Substitutions in a minibinder against tail completion protein gp17

The target is tail completion protein gp17 from Dialister invisus, or possibly one domain of it.

Target sequence: MALKIPFNAVQKALYELLSKGQTVPVTEHIPTGQEEFPYIWIGASNDVPENDNKTNDIHLLTQEIDLWSDQGGTLEINNIMNDVIFLVTHYKLRMPGYHVINTEVVSVASNGELYQDGFTAYHGKIILHFEIQQEVK

Starting binder sequence: ERRLSEYDLDDPEDRIAYAAAVMALYKLQGEGYQADNFMESLERNKPPEFVAEVKRRLKELMKSQ

Predicted complex (target, then binder):
């Protein structure tokens, strides 16, 4: 059985979890600037193979989630980030052929953004690490 | 009483119950504005029949308190 890096499986499972467990729209497509706030973007993911590679069936993935909000100062963006963090830490991603060993919230941050027309918004970033074992059948 | 993490989000009935439970928890913790924001987002982004059932269940949860 060949090892497959589960980029698509992680993004699909995360999309489904967030769409089912909270109310803010989720997209997997790169934002165009036309999106209505608030929204969540499942951003870039990267694989960081284990150094020891003893089994060659374990993947360490870094996944970014980006969020935008334009209401309530930081209140709305913080509430959305807390909902996302709760979901990813209390529910295991459902990925056929893989088992999530561990989920770690690596960083959580938000910044205010000022646009040329005087419009302001908040951009949140959540960085996750997933430790994922590929199932061997 | 169910903890929020005990809902099965693959079950459509549990998704409704989860949404109502989240808002009920916000209200009981004195964070009613967060429940209001959640409801507004629900109204914008979910089908009307889902929203109506969530509202109905939220009322039942708040009455049983």
């Amino acid at each position: 059985m060949a090892l497959k890096i589960p980029f698509n499986a992680v993004q699909k499972a995360l999309y489904e979890l967030l769409s089912k467990g909270q109310t803010v729209p989720v997209t997997e497509h790169i934002p165009t600037g036309q999106e209505e706030f608030p929204y969540i973007w499942i951003g870039a993911s990267n694989d960081v193979p284990e150094n020891d590679n003893k089994t060659n069936d374990i993947h360490l993935l870094t996944q970014e989630i980006d969020l935008w909000s334009d209401q309530g100062g930081t209140l709305e963006i913080n509430n959305i980030m807390n909902d996302v963090i709760f979901l990813v830490t209390h529910y295991k991603l459902r990925m056929p052929g893989y088992h999530v060993i561990n989920t770690e919230v690596v960083s959580v941050a938000s910044n205010g953004e000022l646009y040329q027309d005087g419009f302001t918004a908040y951009h949140g970033k959540i960085i996750l690490h997933f430790e994922i074992q590929q199932e061997v059948k | 009483e169910r903890r929020l993490s005990e809902y099965d989000l693959d079950d459509p009935e549990d998704r409704i119950a989860y949404a109502a439970a989240v808002m009920a928890l916000y209200k009981l913790q004195g964070e009613g504005y967060q429940a209001d924001n959640f409801m507004e987002s629900l109204e914008r982004n979910k089908p009307p029949e889902f929203v109506a059932e969530v509202k109905r269940r939220l009322k039942e949860l708040m009455k049983s308190q």

Every structure and outcome here comes from computation, and no affinity has been measured.

Trial 1 makes D8E+N45L, and the variant is predicted to lose affinity. In the starting binder, loop residue Asp8 forms a salt bridge with target Arg94, while Asn45 in helix 2 hydrogen-bonds to the backbone of target Thr23 and touches Pro25. Leucine's side chain cannot make that bond, but the variant has no reliable placement on the target, and either substitution could be responsible.

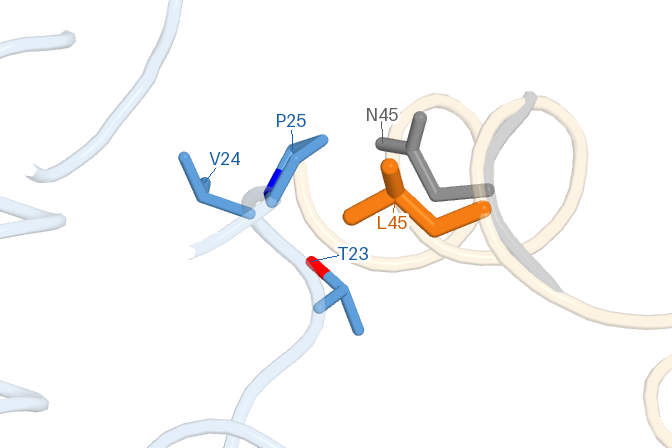
N45L overlaid on the earlier pose near target Thr23, Val24 and Pro25, with the old side chain gray, the new one orange and target residues blue. Only one of the repeated predictions is pictured each time, with dashes for its possible hydrogen bonds; some don't hold up in repeat predictions, and the text doesn't count them.

Trial 2 makes R15D+N37S, and the modelled hold is looser than the starting design's. Binder Arg15, in helix 1, lies against target Lys20 despite their like charges, and Asn37 in helix 2 only grazes target Asn79. Aspartate looks like a better partner for lysine, yet the model cannot place this variant with confidence.

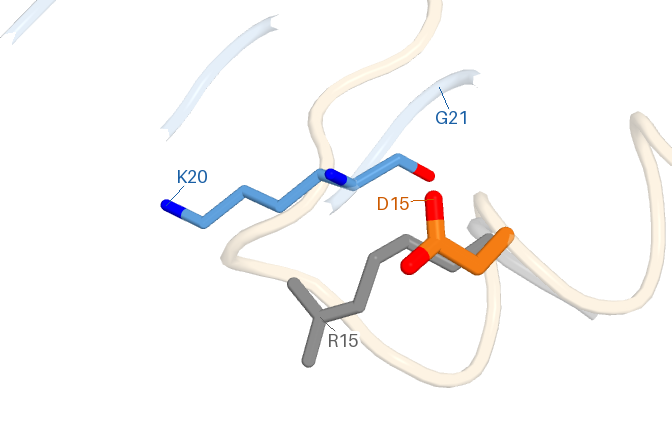
R15D overlaid on the earlier pose near target Lys20 and Gly21.

Trial 3 makes S5D, whose predicted affinity comes out ahead. Aspartate rests against target His90 just as the loop's serine does, and binder Tyr18 gains contact with target Leu87. The contacts at position 5 do not explain the gain. S5D is carried forward into the best design so far.

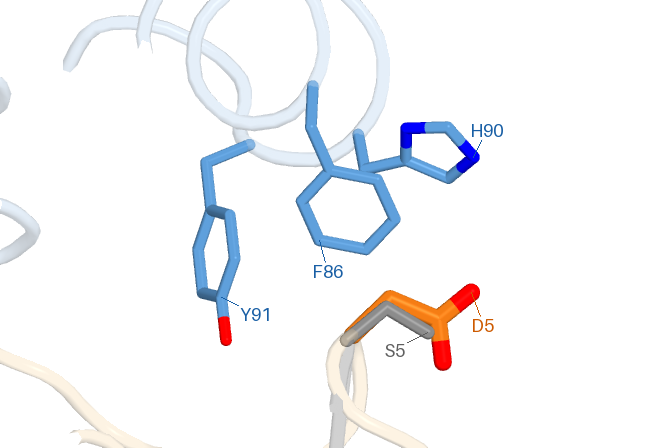
S5D with target Phe86, His90 and Tyr91.

Trial 4 makes Y7L+N45M, and computed affinity falls sharply. Binder Tyr7, in the loop, hydrogen-bonds to target Tyr91 through its backbone, which leucine could also do, whereas methionine lacks the amide Asn45 offers target Thr23. No dependable pose emerges, and the two effects cannot be separated.

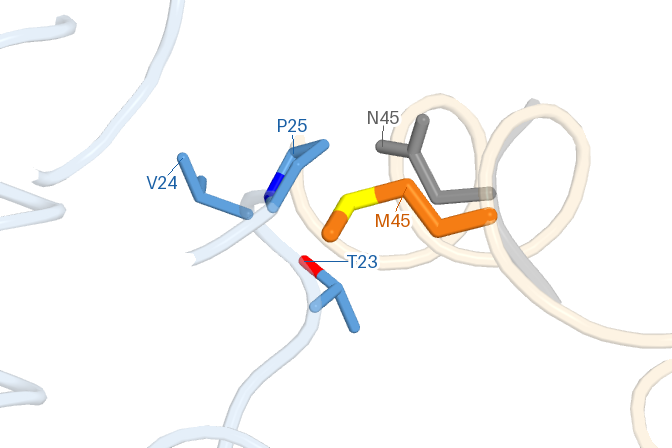
N45M overlaid on the earlier pose near target Thr23, Val24 and Pro25.

Trial 5 makes L9V, which seems to hurt predicted binding badly. The binder's loop residue Leu9 lies against target Tyr91. Valine is also hydrophobic but is shorter and branches nearer the backbone, so it may not reach the ring. Its pose is uncertain.

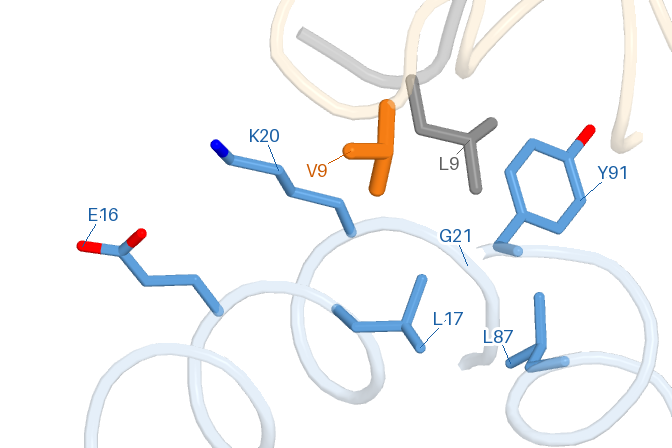
L9V overlaid on the earlier pose near target Lys20, Leu87 and Tyr91.

Trial 6 makes L9Q, and the variant is expected to lose much of its affinity. Glutamine has the reach that valine lacks but brings a polar tip toward target Tyr91, and again no pose is convincing. Together these trials suggest that position 9 needs both leucine's length and its hydrophobicity.

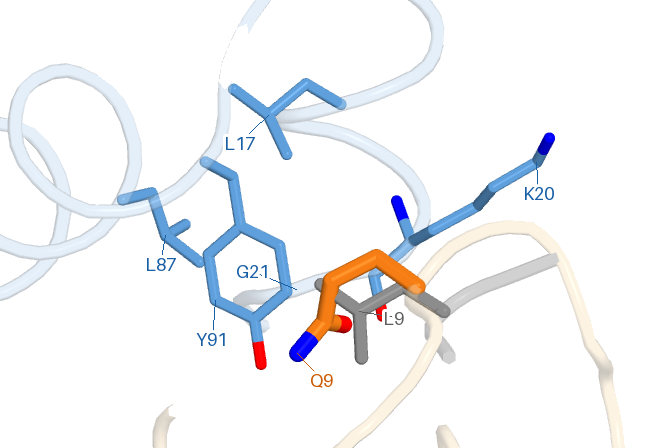
L9Q overlaid on the earlier pose near target Lys20, Leu87 and Tyr91.

Trial 7 makes Y7I+R15L, and the predicted hold is far looser than that of the best design so far. The binder loses its aromatic ring at position 7, whose backbone bonds to target Tyr91, and its charge beside target Lys20. Any relief from repulsion fails to rescue the variant, which the model cannot seat reliably.

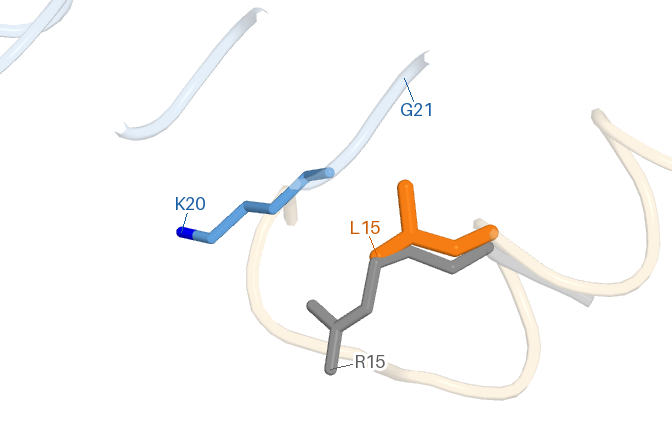
R15L overlaid on the earlier pose near target Lys20 and Gly21.

Trial 8 makes R15Q+K46T, whose computed affinity comes out far behind. Glutamine neutralizes the position facing target Lys20, while threonine is probably too short to keep the hydrogen bond from the binder's loop residue Lys46 to the backbone of target Ser19. The pose is unresolved. Arg15 is only ever replaced in pairs, so its own importance remains unclear.

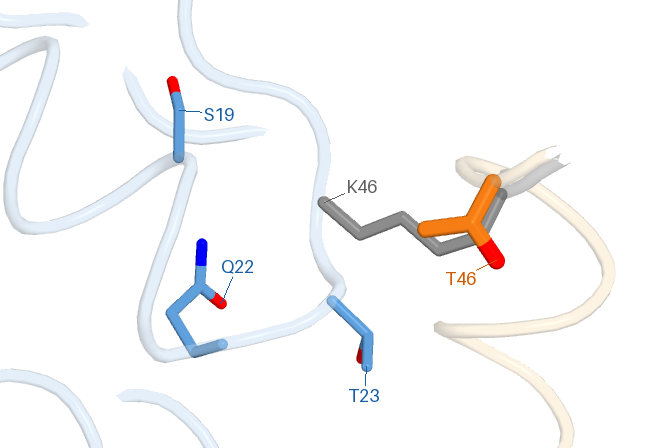
K46T overlaid on the earlier pose near target Ser19, Gln22 and Thr23.

Trial 9 makes L4F, and predicted affinity drops steeply. Binder Leu4, in the loop, touches target Phe86 and makes a backbone hydrogen bond to target Tyr91. A rigid, larger ring may fit this spot poorly, although there is no trustworthy pose to confirm it.

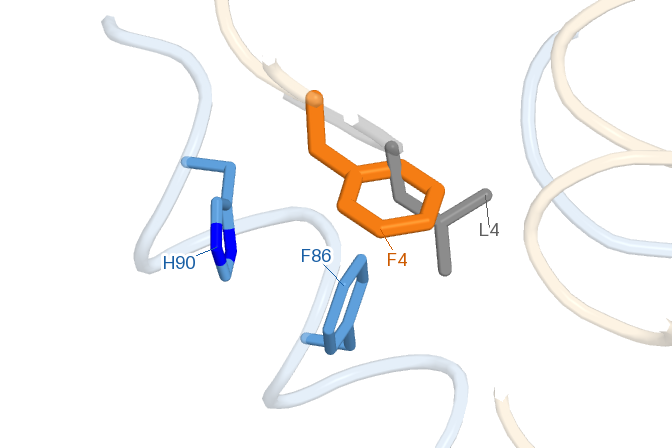
L4F with target Phe86 and His90.

Trial 10 makes Y18F+N45R, which seems to help predicted binding greatly. In helix 1, binder Phe18 keeps tyrosine's contacts with target Gly21 and Leu87 and trades Phe86 for Tyr91; dropping the hydroxyl may suit this largely nonpolar patch. Binder Arg45 hydrogen-bonds to and lies along target Thr23, giving up asparagine's contacts with its backbone and with Pro25.

The pose also shifts. Binder Leu4 reaches target His90 and loses its backbone bond to Tyr91. Binder Asp5 moves from target His90 to Tyr91 and gains a backbone bond to Arg94, while binder Asp10 loses its salt bridge to that arginine. Both substitutions are kept, with neither earning sole credit.

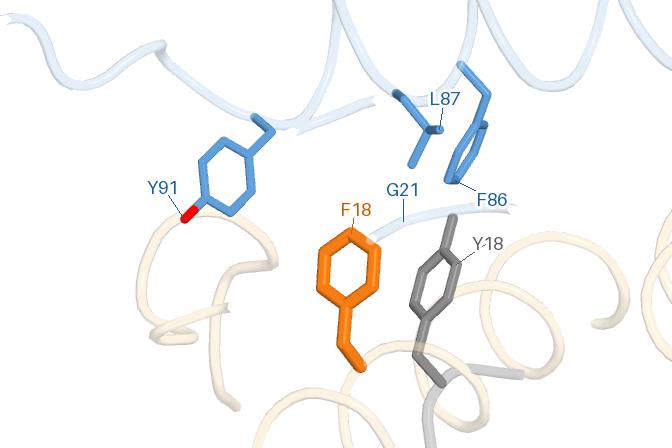
Y18F with target Gly21, Phe86, Leu87 and Tyr91.

Trial 11 makes Q29R+N37F, and the variant is predicted to gain affinity. Binder Arg29 in helix 1 settles against target Phe86, which glutamine only brushes. Binder Phe37 gives up asparagine's hydrogen bond to target Asn79 but covers Asn79, Ile80 and Asp83. Binder Gln34 gains a bond to target Asn82, while binder Ser41 loses one to Thr23. Broader packing plausibly outweighs the lost bonds, and both substitutions join the best design so far.

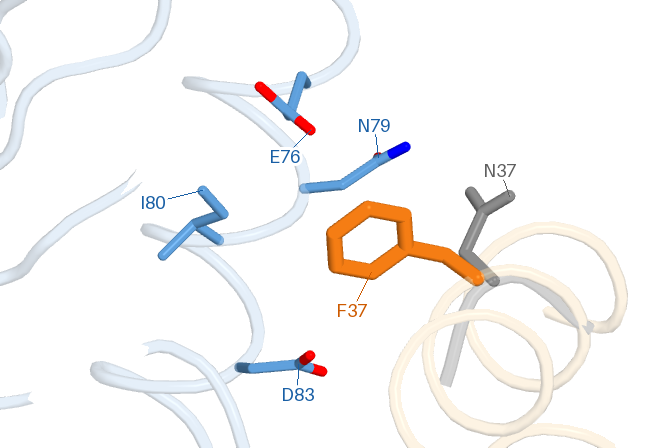
N37F with target Glu76, Asn79, Ile80 and Asp83.

Trial 12 makes L4V+R45N, and the modelled hold is much looser. Binder Val4 keeps target Phe86 but misses His90, and Asn45 exchanges arginine's packing on target Thr23 and Val24 for the Thr23 backbone and Pro25. The loop regains its older bonds, Val4 to target Tyr91 and Asp10 to target Arg94, while binder Asp5 and Tyr7 lose their backbone bonds to Arg94.

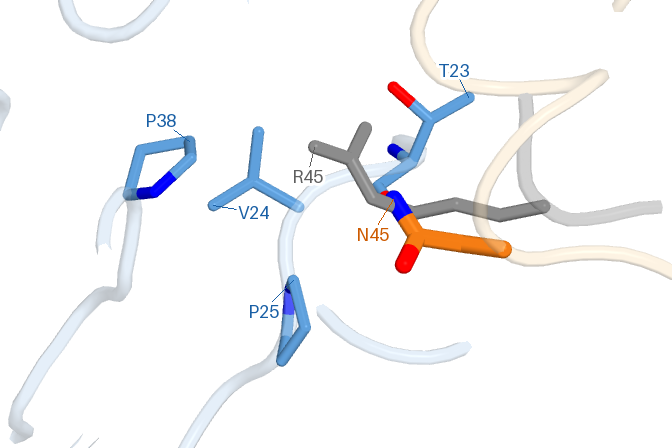
R45N with target Thr23, Val24, Pro25 and Pro38.

Trial 13 makes R45N alone, and its predicted affinity comes out behind. Binder Asn45 again finds the backbone of target Thr23 and touches Pro25, and binder Ser41 regains its bond to Thr23. Arginine's longer contact along Thr23 and Val24 appears to be worth more. The loss is smaller than in trial 12, which suggests that L4V adds a cost there.

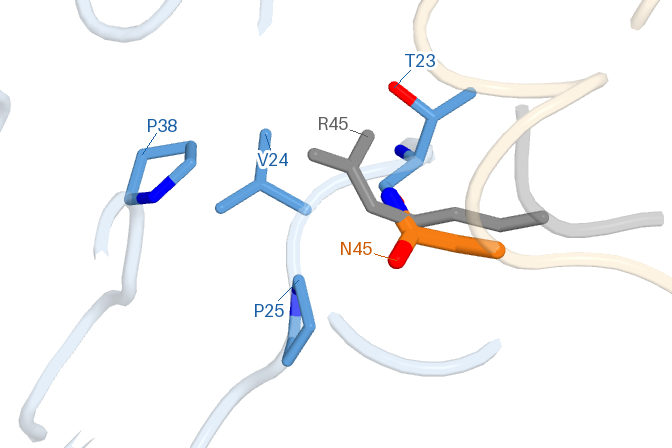
R45N alone with target Thr23, Val24, Pro25 and Pro38.

Trial 14 makes Y7E, and computed affinity decreases heavily, leaving no credible pose. Binder Tyr7 bonds to target Tyr91 and Arg94 through its backbone, so the contacts do not explain why its side chain matters. The ring may help shape the loop, which would also fit the losses with leucine and isoleucine.

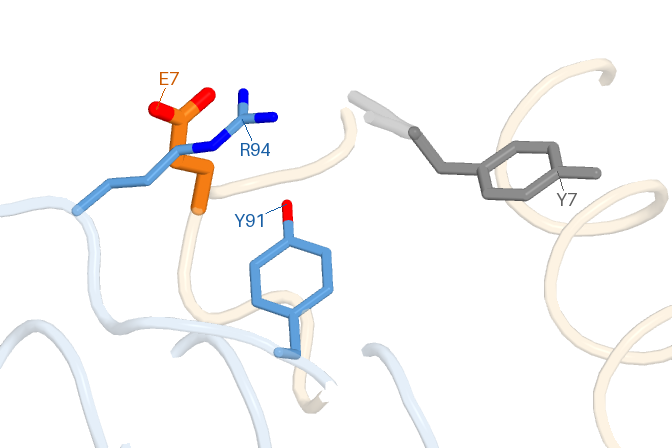
Y7E overlaid on the earlier pose near target Tyr91 and Arg94.

Trial 15 makes R44I+K46L, which seems to do serious harm to predicted binding. Binder Arg44 in helix 2 forms a salt bridge with target Glu76, and Lys46 now lies against target Thr23. Both charged side chains become hydrophobic, and the model finds no secure placement.

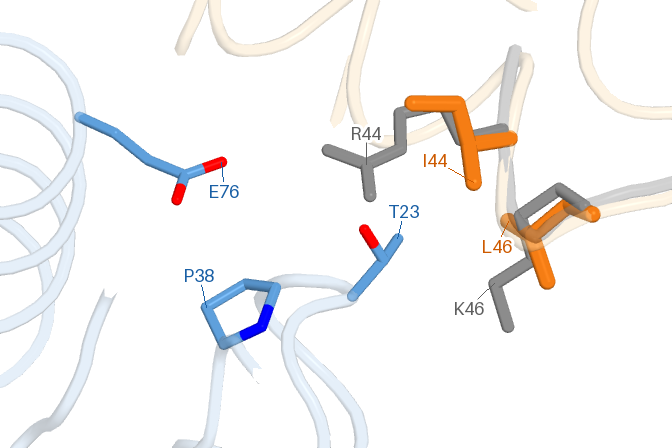
R44I+K46L overlaid on the earlier pose near target Thr23, Pro38 and Glu76.

Trial 16 makes D5F+Y7D, and the variant is expected to lose affinity by a wide margin. Binder Asp5 touches target Tyr91, and both positions make backbone bonds to target Arg94. Swapping the places of an acid and a ring may distort the loop, but the pose is too uncertain to tell.

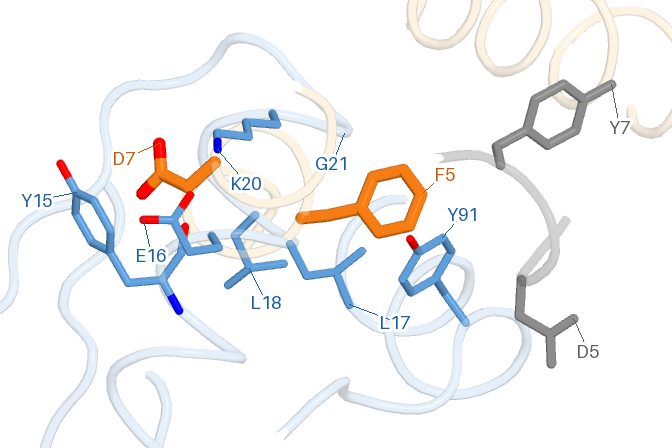
D5F+Y7D overlaid on the earlier pose near target Glu16, Lys20 and Tyr91.

Trial 17 makes R44I alone, and the predicted hold is neither appreciably firmer nor looser. Binder Ile44 loses the salt bridge to target Glu76 and makes no lasting contact, so that bridge looks dispensable. This points to K46L, alone or in combination, as the trouble in trial 15. The best design so far keeps Arg44.

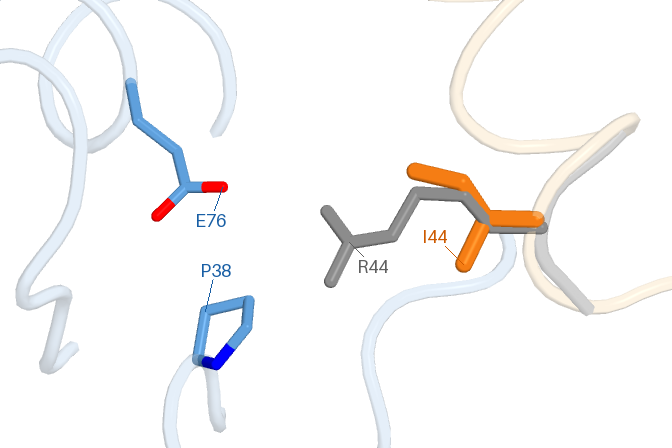
R44I with target Pro38 and Glu76.

Trial 18 makes L4I+F18Y, whose modelled affinity comes out far behind. Binder Ile4 still touches target Phe86 and His90, and Tyr18 keeps phenylalanine's partners and adds Phe86. As in trial 12, however, position 4 bonds to target Tyr91 and Asp10 to target Arg94, while binder Asp5 and Tyr7 lose their bonds to Arg94. That loop arrangement may be less favorable, though either substitution could cause it.

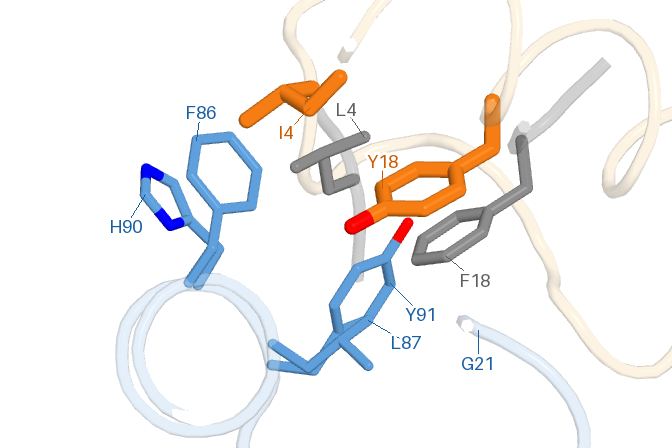
L4I+F18Y with target Gly21, Phe86, Leu87, His90 and Tyr91.

Trial 19 makes Q34N+F38E, both in helix 2, and predicted affinity decreases markedly. Binder Gln34 hydrogen-bonds to target Asn82, Asp83 and the backbone of Asn79, all of which the shorter asparagine only skims. Binder Phe38 lies against target Gln22 and Asp83, whereas glutamate loses Gln22 and puts like charges together at Asp83. Both changes plausibly contribute.

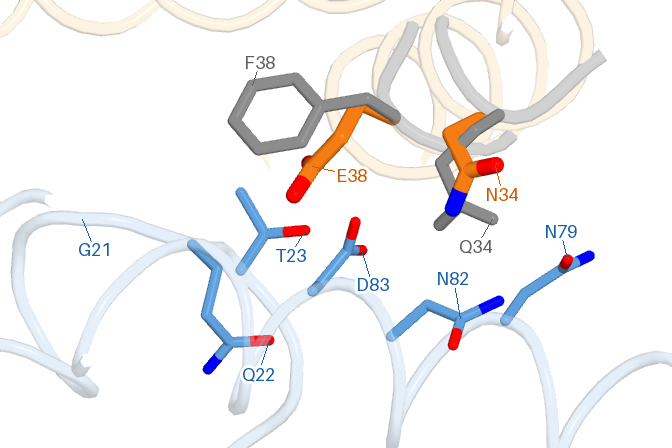
Q34N+F38E with target Gln22, Asn79, Asn82 and Asp83.

The best design overall comes from trial 11 and carries S5D+Y18F+Q29R+N37F+N45R. It has a confidently modelled interface and is predicted to bind far better than the starting design.

Final binder sequence: ERRLDEYDLDDPEDRIAFAAAVMALYKLRGEGYQADFFMESLERRKPPEFVAEVKRRLKELMKSQ

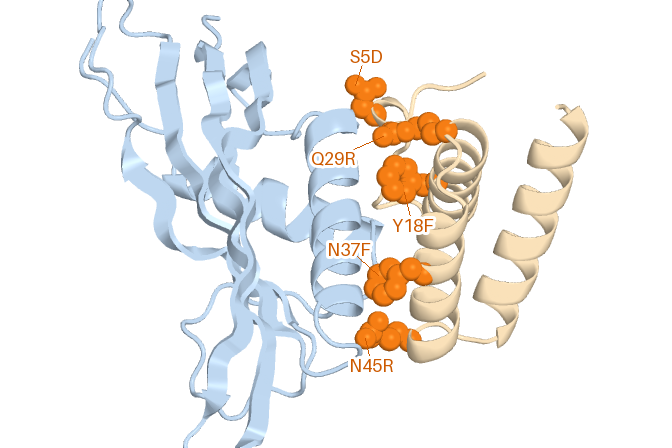
The final complex, with the target pale blue, the binder pale orange and side chains that differ from the start as orange spheres.

The predictions favor a binder that covers target Phe86, Leu87, His90 and Tyr91 with well-fitted hydrophobic side chains. Leucine is preferred at binder positions 4 and 9, with Phe18 alongside and Val22, Leu25, Tyr26 and Arg29 gathered on target Phe86. They also favor Asp5 and Tyr7 in a loop whose backbone bonds to target Tyr91 and Arg94.

Around target Asn79, Asn82 and Asp83, the favored design has a long hydrogen-bonding side chain, Gln34, and the aromatic rings of Phe37 and Phe38. At target Thr23 it has the long, basic Arg45 and Lys46, while the salt bridge from binder Arg44 appears optional. The preferences at 18, 29, 34, 37, 38 and 46 rest on paired substitutions and are less certain. The predictions argue against replacing binder Leu4, Tyr7 or Leu9, against shortening Arg45, and probably against placing an acid beside target Asp83.